Substitutions in a minibinder against a terminase

The target is a terminase from metagenomes, possibly just one domain of it, with this sequence: MKFKLNEIRLATEGLSEILQKELPVKTAYWLARFLSKVEAENASMEKARMNLIKKHAKKDKEGNPVFILDKDGKSTSQYDIPDMEAFQNEFIELTNEEVEIDFKPIKLEQLGDINLKPIILAKLGKIIEE

The starting binder is an 88-residue miniprotein: GPSPEAREAAAFWLQFVLLLRILRLALARQAGEESPEAFRERRRLRELLSEIDRGDDGPEFEAFFSRHLFAASPEDAFRALREFRRRA

Predicted complex (target, then binder):
């Protein structure tokens, strides 16, 4: 299935609510598989973010990215990015990527006998089918 | 400061990281494997997520995001958020 990253975020919000209740063991196992695949995609996105930072960050004379200094001359945890607009535009594009996740939707009945608010079901989106 | 779109993208990045960690801990709880330390971490992460999800556009939160949008790691951003949260 193809997911926009925001669709995955909403689904994980919905999952965080239903996982406060006890689920059938097979359903929890299937959700763990989904989470593992999403974690792998997040790791790939984090690598892409770091490459983007390395591309845009100011470098010292040894070619290493540098942090912004505070008023006392101490390093912050923020990279010094001279062309912030260019970085921001590319970062926005990164967060708009679609990803392919090999996952078969869970049938609503597989959640067991739990009560779900309509908003939670909507957040789960296409990872749940009727 | 960053554009509204860039702030949304950074909020998304941090929210996604937090949600994945919360879900991993919640699945461990479903399996009966949640230690006291894991329970406290899950609660802490949900509190951080709530602060980001609130979409608090107040000047202090906006200043926080402007300073930490491009942290070296999610851990650096979370540390800064926790320090921001402790302020009276």
């Amino acid at each position: 299935m193809k997911f926009k990253l925001n669709e995955i975020r909403l689904a994980t919000e919905g999952l965080s609510e239903i996982l406060q209740k006890e689920l059938p063991v097979k359903t929890a196992y299937w959700l763990a598989r989904f989470l593992s695949k999403v974690e792998a995609e997040n790791a790939s996105m984090e690598k892409a973010r770091m490459n983007l930072i390395k591309k845009h960050a100011k470098k010292d004379k040894e070619g290493n990215p540098v942090f912004i200094l505070d008023k006392d001359g101490k390093s912050t945890s923020q990279y010094d990015i001279p062309d912030m607009e260019a970085f921001q535009n590319e970062f926005i594009e990164l967060t708009n990527e679609e990803v392919e996740i090999d996952f078969k939707p869970i049938k609503l009945e597989q959640l067991g006998d739990i009560n779900l608010k309509p908003i939670i079901l909507a957040k789960l989106g296409k990872i749940i089918e009727e | 400061g960053p554009s509204p779109e860039a702030r949304e993208a950074a909020a998304f990045w941090l929210q996604f990281v937090l949600l994945l960690r919360i879900l991993r801990l919640a699945l461990a709880r479903q399996a009966g494997e949640e230690s006291p330390e894991a329970f406290r971490e899950r609660r802490r992460l949900r509190e951080l997520l709530s602060e980001i999800d609130r979409g608090d556009d107040g000047p202090e939160f906006e200043a926080f995001f402007s300073r930490h949008l491009f942290a070296a790691s999610p851990e650096d951003a979370f540390r800064a958020l926790r320090e921001f949260r402790r302020r009276a």

All structures and effects on binding described here are computed predictions, and none was measured in an experiment.

What happens if the binder's proline 74, in helix 4, is changed to lysine? The predicted effect is strongly negative. Pro74 only grazes the target's Glu46 and Arg49, yet with lysine the complex cannot be modelled reliably. Such light contacts do not explain the loss, but proline restricts the backbone and may help shape the start of this helix.

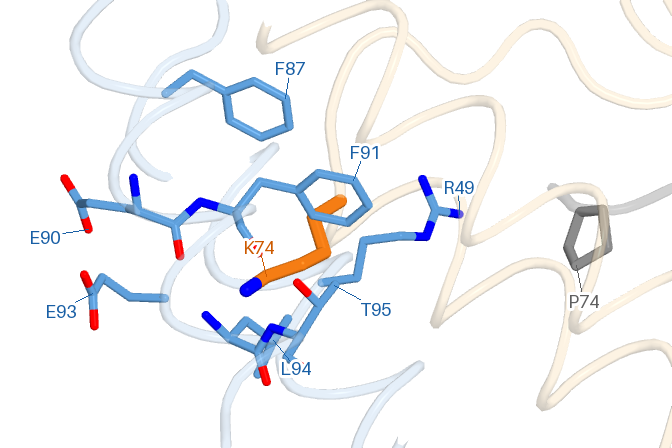
Proline 74 to lysine, overlaid on the parent's pose near target Arg49, Phe87 and Phe91, with the old side chain gray, the new one orange and target residues blue. Here and below, any dashes link polar atoms that lie close in one sampled model; the discussion ignores those that don't recur across predictions.

Does changing aspartate 53 to glutamate, in helix 2, make a difference? Predicted binding is essentially unchanged. Asp53 lies near the target's Glu13, a like charge, and the longer glutamate does too. Any repulsion presumably remains, and the parent keeps its aspartate.

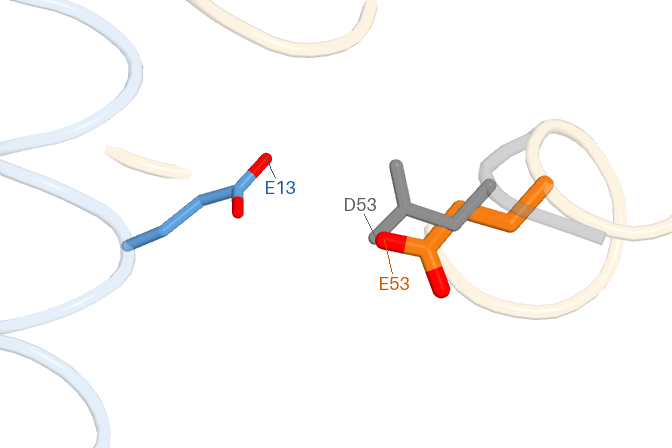
Aspartate 53 to glutamate, beside target Glu13.

How about leucine 27 to arginine, in helix 1? This design is predicted to bind far worse. Leu27 rests against a hydrophobic patch formed by the target's Leu19, Leu31, Ala32 and Leu35. Arginine leaves that patch for a salt bridge with target Glu39, while binder Arg24 loses its contacts with target Leu35 and Ser36, and binder Ala26 parts from target Leu19. The new charge pair seems poor compensation for the lost packing.

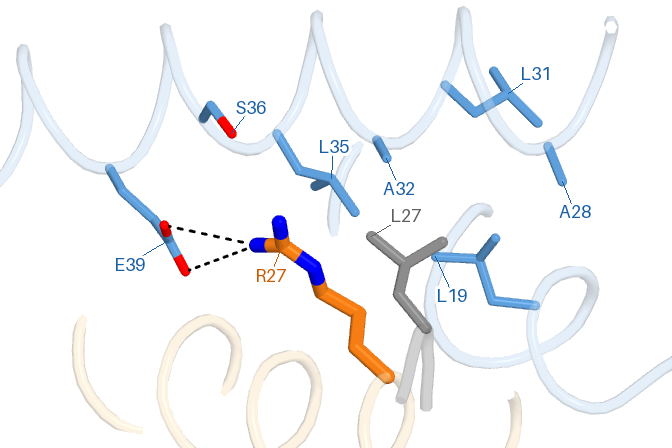
Leucine 27 to arginine, with target Leu19, Leu31, Ala32, Leu35 and Glu39.

One helical turn earlier, what comes of leucine 23 to tyrosine? The result is a large predicted loss. The binder's Leu23 nestles among the target's Thr12, Leu15, Ser16 and Leu35, whereas the tyrosine design has no dependable placement on the target. A rigid ring tipped with a hydroxyl is probably too bulky for that space.

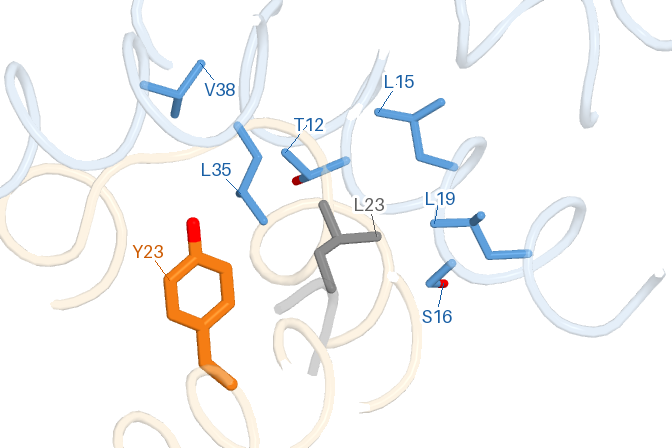
Leucine 23 to tyrosine, superposed on the parent's pose among target Thr12, Leu15, Ser16 and Leu35.

What does arginine 29 to lysine do, still in helix 1? The predicted effect is neutral. Arg29 hydrogen-bonds to the target backbone at Leu19 and Gln20, while lysine merely brushes Gln20. Binder Ala9, Phe12 and Leu19 also shed some packing. These contacts appear dispensable, but with no gain the parent is retained.

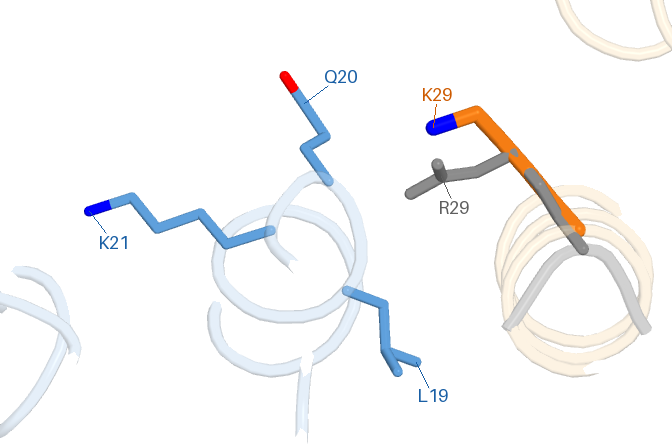
Arginine 29 to lysine, near target Leu19, Gln20 and Lys21.

Moving to helix 3, what follows from histidine 68 to leucine? The design is predicted to bind much more weakly. His68 makes only glancing contact with the target's Gln78, yet leucine leaves the binding arrangement uncertain. The contacts offer little explanation, though leucine does lack histidine's ability to hydrogen-bond through its side chain.

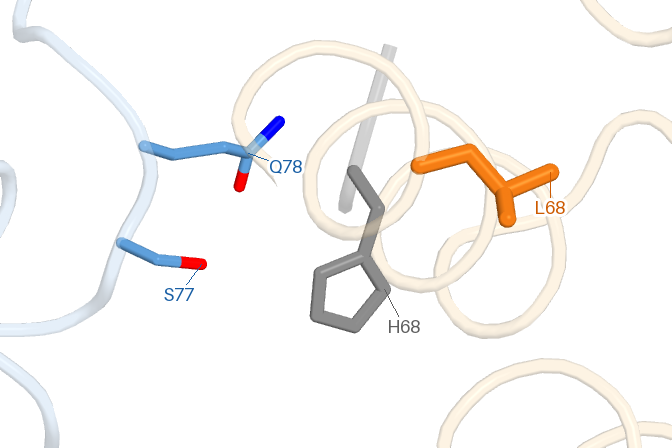
Histidine 68 to leucine, laid over the parent's pose beside target Ser77 and Gln78.

Back in helix 1, how does arginine 24 to glutamine fare? A large loss is predicted. Arg24 lies against the target's Leu35, hydrogen-bonds to Ser36 and forms a salt bridge with Glu39. Glutamine touches and hydrogen-bonds to Glu39 but gives up the rest, and binder Gln30 loses its bond to the backbone of target Leu23. A shorter, neutral side chain apparently cannot replace arginine's reach and charge.

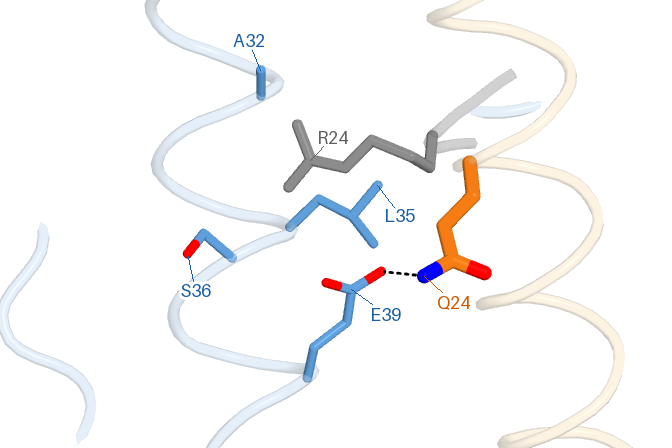
Arginine 24 to glutamine, with target Leu35, Ser36 and Glu39.

What about proline 74 to glutamate? Here the predicted effect is strongly negative. The faint contacts of Pro74 with target Glu46 and Arg49 give way to a complex that cannot be placed with confidence. Since lysine and glutamate fare alike despite opposite charges, the likelier cause is the removal of proline, with its compact ring and constrained backbone.

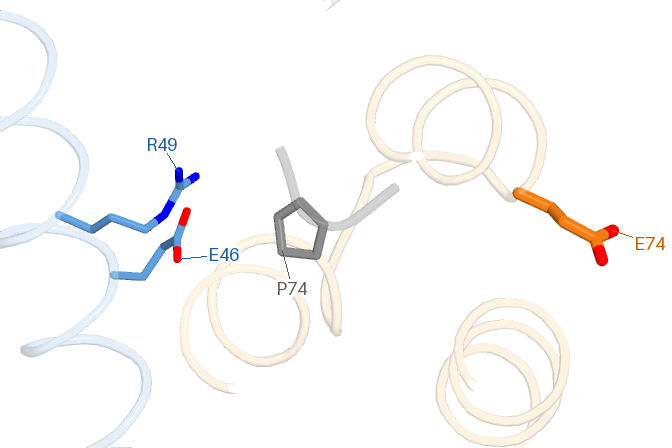
Proline 74 to glutamate, overlaid on the parent's pose near target Glu46 and Arg49.

And if phenylalanine 70, in helix 3, becomes proline? This design is predicted to bind far worse. Phe70 sits against the target's Ile81, Met84 and Phe87, and with proline no trustworthy binding mode emerges. The substitution removes a broad hydrophobic surface and also a backbone NH, which may distort the helix. Either could be responsible.

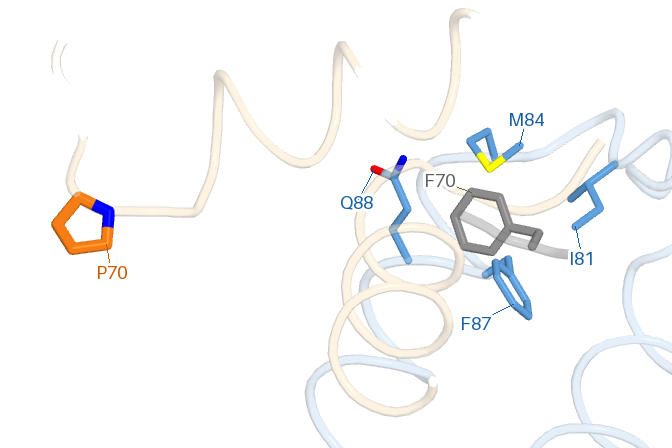
Phenylalanine 70 to proline, set on the parent's pose by target Ile81, Met84 and Phe87.

What is the effect of glutamine 30 to arginine, in helix 1? It is a clear predicted loss. Gln30 hydrogen-bonds to the target backbone at Leu19, Lys21 and Leu23, and leans on Leu19. Arginine preserves all this and adds packing against target Leu23. Elsewhere, however, binder Arg24, Ala26 and Ala72 lose contacts with target Ser36, Leu19 and Tyr79, respectively. Accommodating the longer side chain may shift the binder, so a richer local contact need not mean a better interface.

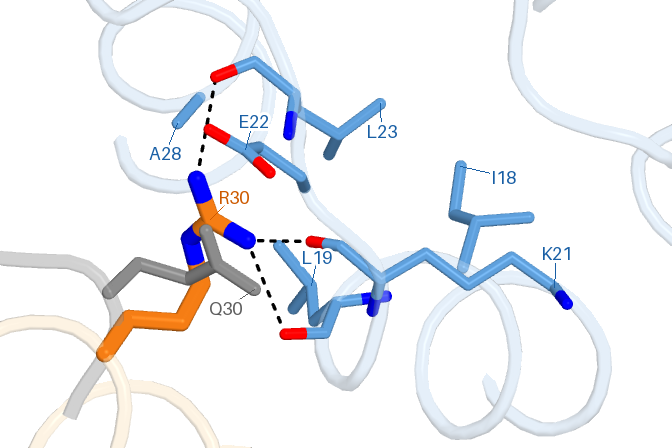
Glutamine 30 to arginine, with target Leu19, Lys21 and Leu23.

Earlier in helix 1, what happens with phenylalanine 12 to valine? The design is predicted to bind better. Phe12 contacts the target's Leu5, Asn6, Arg9 and Thr95, and valine keeps all but Thr95. Meanwhile binder Trp13 gains packing against target Glu46, and binder Phe16 against target Leu5. Removing the bulky ring may let these neighbors settle more closely. This design becomes the parent.

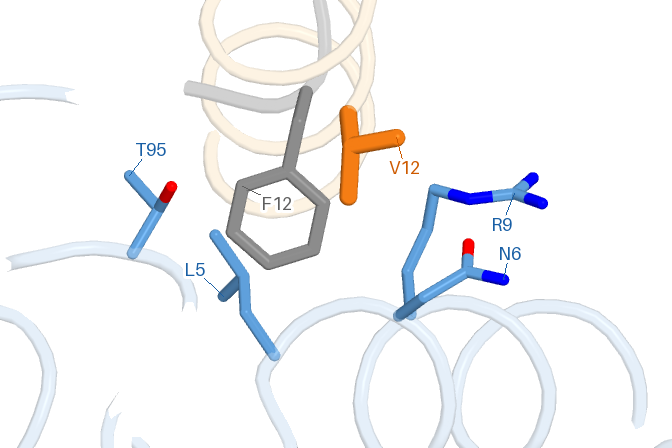
Phenylalanine 12 to valine, among target Leu5, Asn6, Arg9 and Thr95.

At the same position, what does valine 12 to serine bring? Predicted binding stays about level. Valine's packing on target Leu5, Asn6 and Arg9 dwindles to light contact with Asn6 and Arg9. Binder Gln15 stops packing on target Arg9, while binder Arg29 gains a backbone hydrogen bond to target Leu19. That serine does about as well suggests small size matters more here than hydrophobicity. Valine stays.

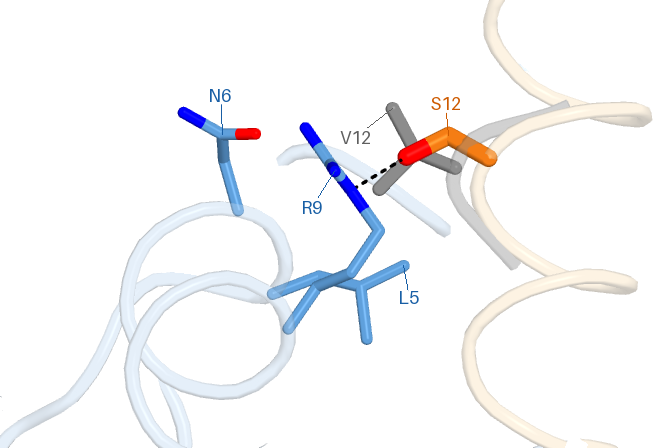
Valine 12 to serine, near target Leu5, Asn6 and Arg9.

How does leucine 20 to histidine, midway along helix 1, turn out? The predicted effect is negative, and large. Leu20 fits against the target's Leu35, Val38, Glu39 and Asn42, but the histidine design finds no convincing position. A flat, polar ring is probably a poor match for the nonpolar surface of Leu35 and Val38.

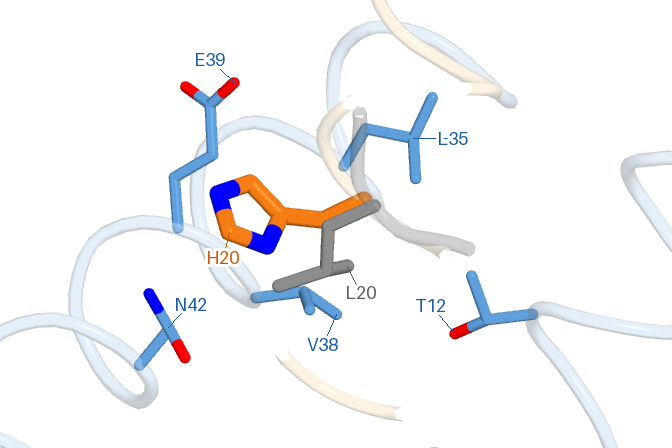
Leucine 20 to histidine, with target Leu35, Val38, Glu39 and Asn42.

Does leucine 69 to valine, in helix 3, change anything? No appreciable difference is predicted. Leu69 just skims the target's Arg49 and Gln78, while Val69 hydrogen-bonds to Arg49 through its backbone. That bond needs no particular side chain and brings no evident benefit, so leucine remains in the parent.

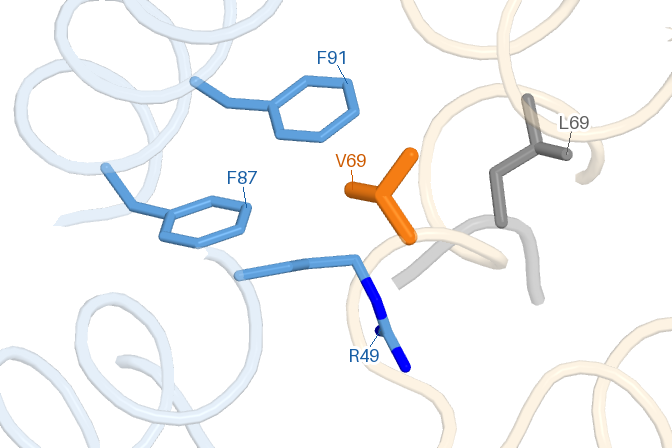
Leucine 69 to valine, near target Arg49, Phe87 and Phe91.

What results from arginine 24 to isoleucine? The design is predicted to bind much more weakly. Arginine's contacts with target Leu35, Ser36 and Glu39 shrink to a slight touch on Glu39. Binder Leu19 also comes away from target Thr12, and binder Gln30 loses its bond to target Leu23. Together with the glutamine design, this suggests the site wants length and positive charge, which neither replacement supplies.

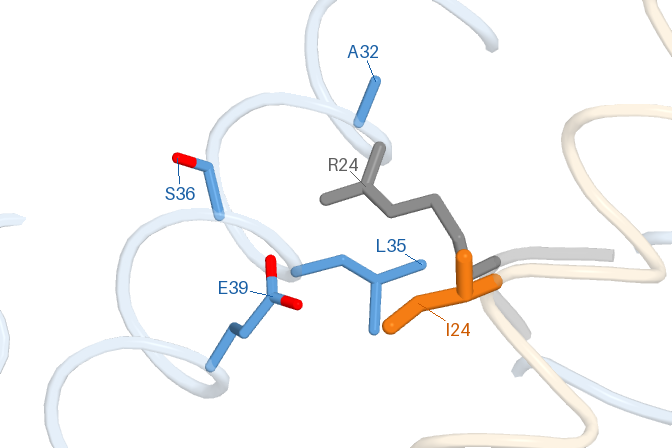
Arginine 24 to isoleucine, with target Leu35, Ser36 and Glu39.

Near the start of helix 1, what about glutamate 5 to glutamine? The prediction hardly moves. Both side chains lie against the target's Ile92, presumably through the carbon stem they share. The charge seems unimportant, and the substitution is not carried forward.

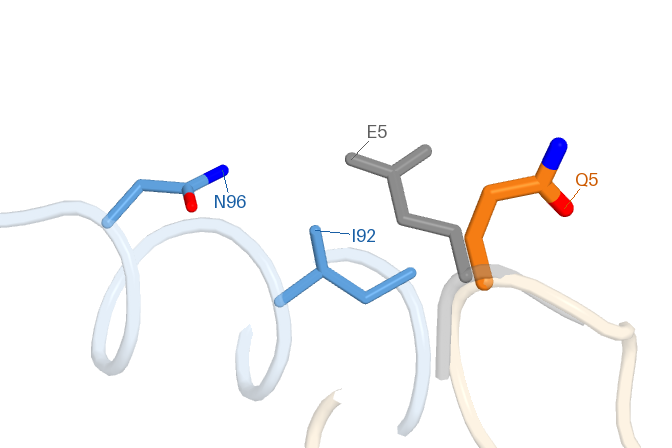
Glutamate 5 to glutamine, beside target Ile92 and Asn96.

What happens when valine 17, also in helix 1, becomes glutamine? The result is a predicted gain. Val17 scarcely reaches the target's Asn42 and Glu46, whereas glutamine forms a hydrogen bond with Asn42. A longer, polar side chain seems to suit this polar spot, even though binder Leu20 no longer packs on target Glu39. The substitution is kept.

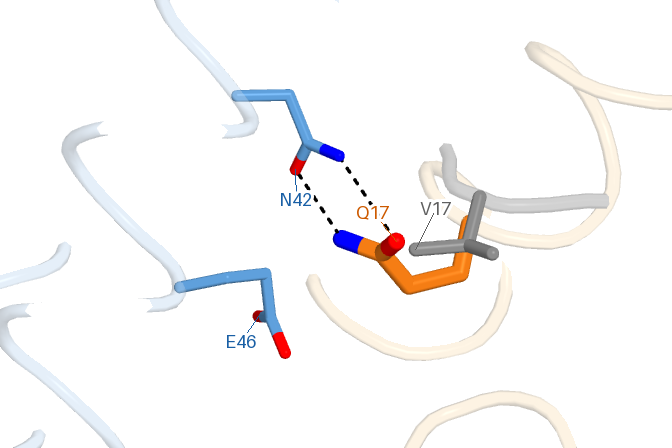
Valine 17 to glutamine, with target Asn42 and Glu46.

The best design overall combines phenylalanine 12 to valine with valine 17 to glutamine. It is predicted to bind far more tightly than the starting binder, with a confidently modelled interface.

Its sequence is: GPSPEAREAAAVWLQFQLLLRILRLALARQAGEESPEAFRERRRLRELLSEIDRGDDGPEFEAFFSRHLFAASPEDAFRALREFRRRA

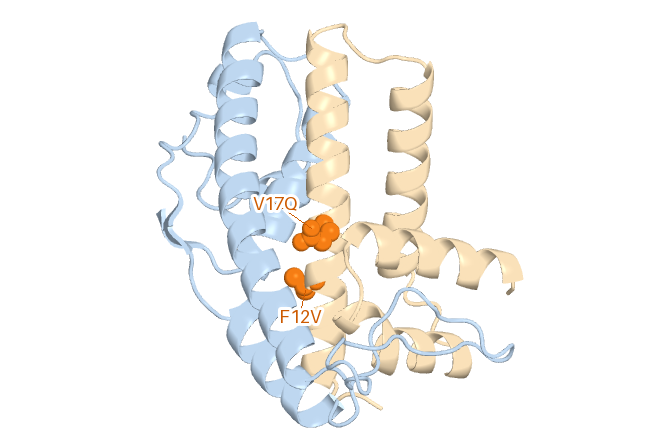
The final complex, with the target pale blue, the binder pale orange and the side chains that differ from the start as orange spheres.

So what does this target want from a binder? The predictions favor an interface carried mainly by helix 1, with leucines at binder positions 20, 23 and 27 covering the target's hydrophobic surface around Leu15, Leu19, Leu31, Leu35 and Val38. Binder Trp13 and Phe16 extend that packing, although neither was varied. Position 12 is best kept small, as valine or serine. The favored polar residues are glutamine at 17 for target Asn42, arginine at 24 for target Ser36 and Glu39, and glutamine at 30 for the target backbone around Lys21.

Beyond helix 1, the predictions favor keeping binder Phe70 against target Met84 and Phe87, along with His68 and Pro74, which appear to matter more than their modest contacts suggest. Conservative substitutions at positions 5, 29, 53 and 69 make little computed difference. The predictions argue against polar rings or charges in place of the central leucines, a shorter neutral residue at 24, arginine at 30, proline at 70 and either charge at 74.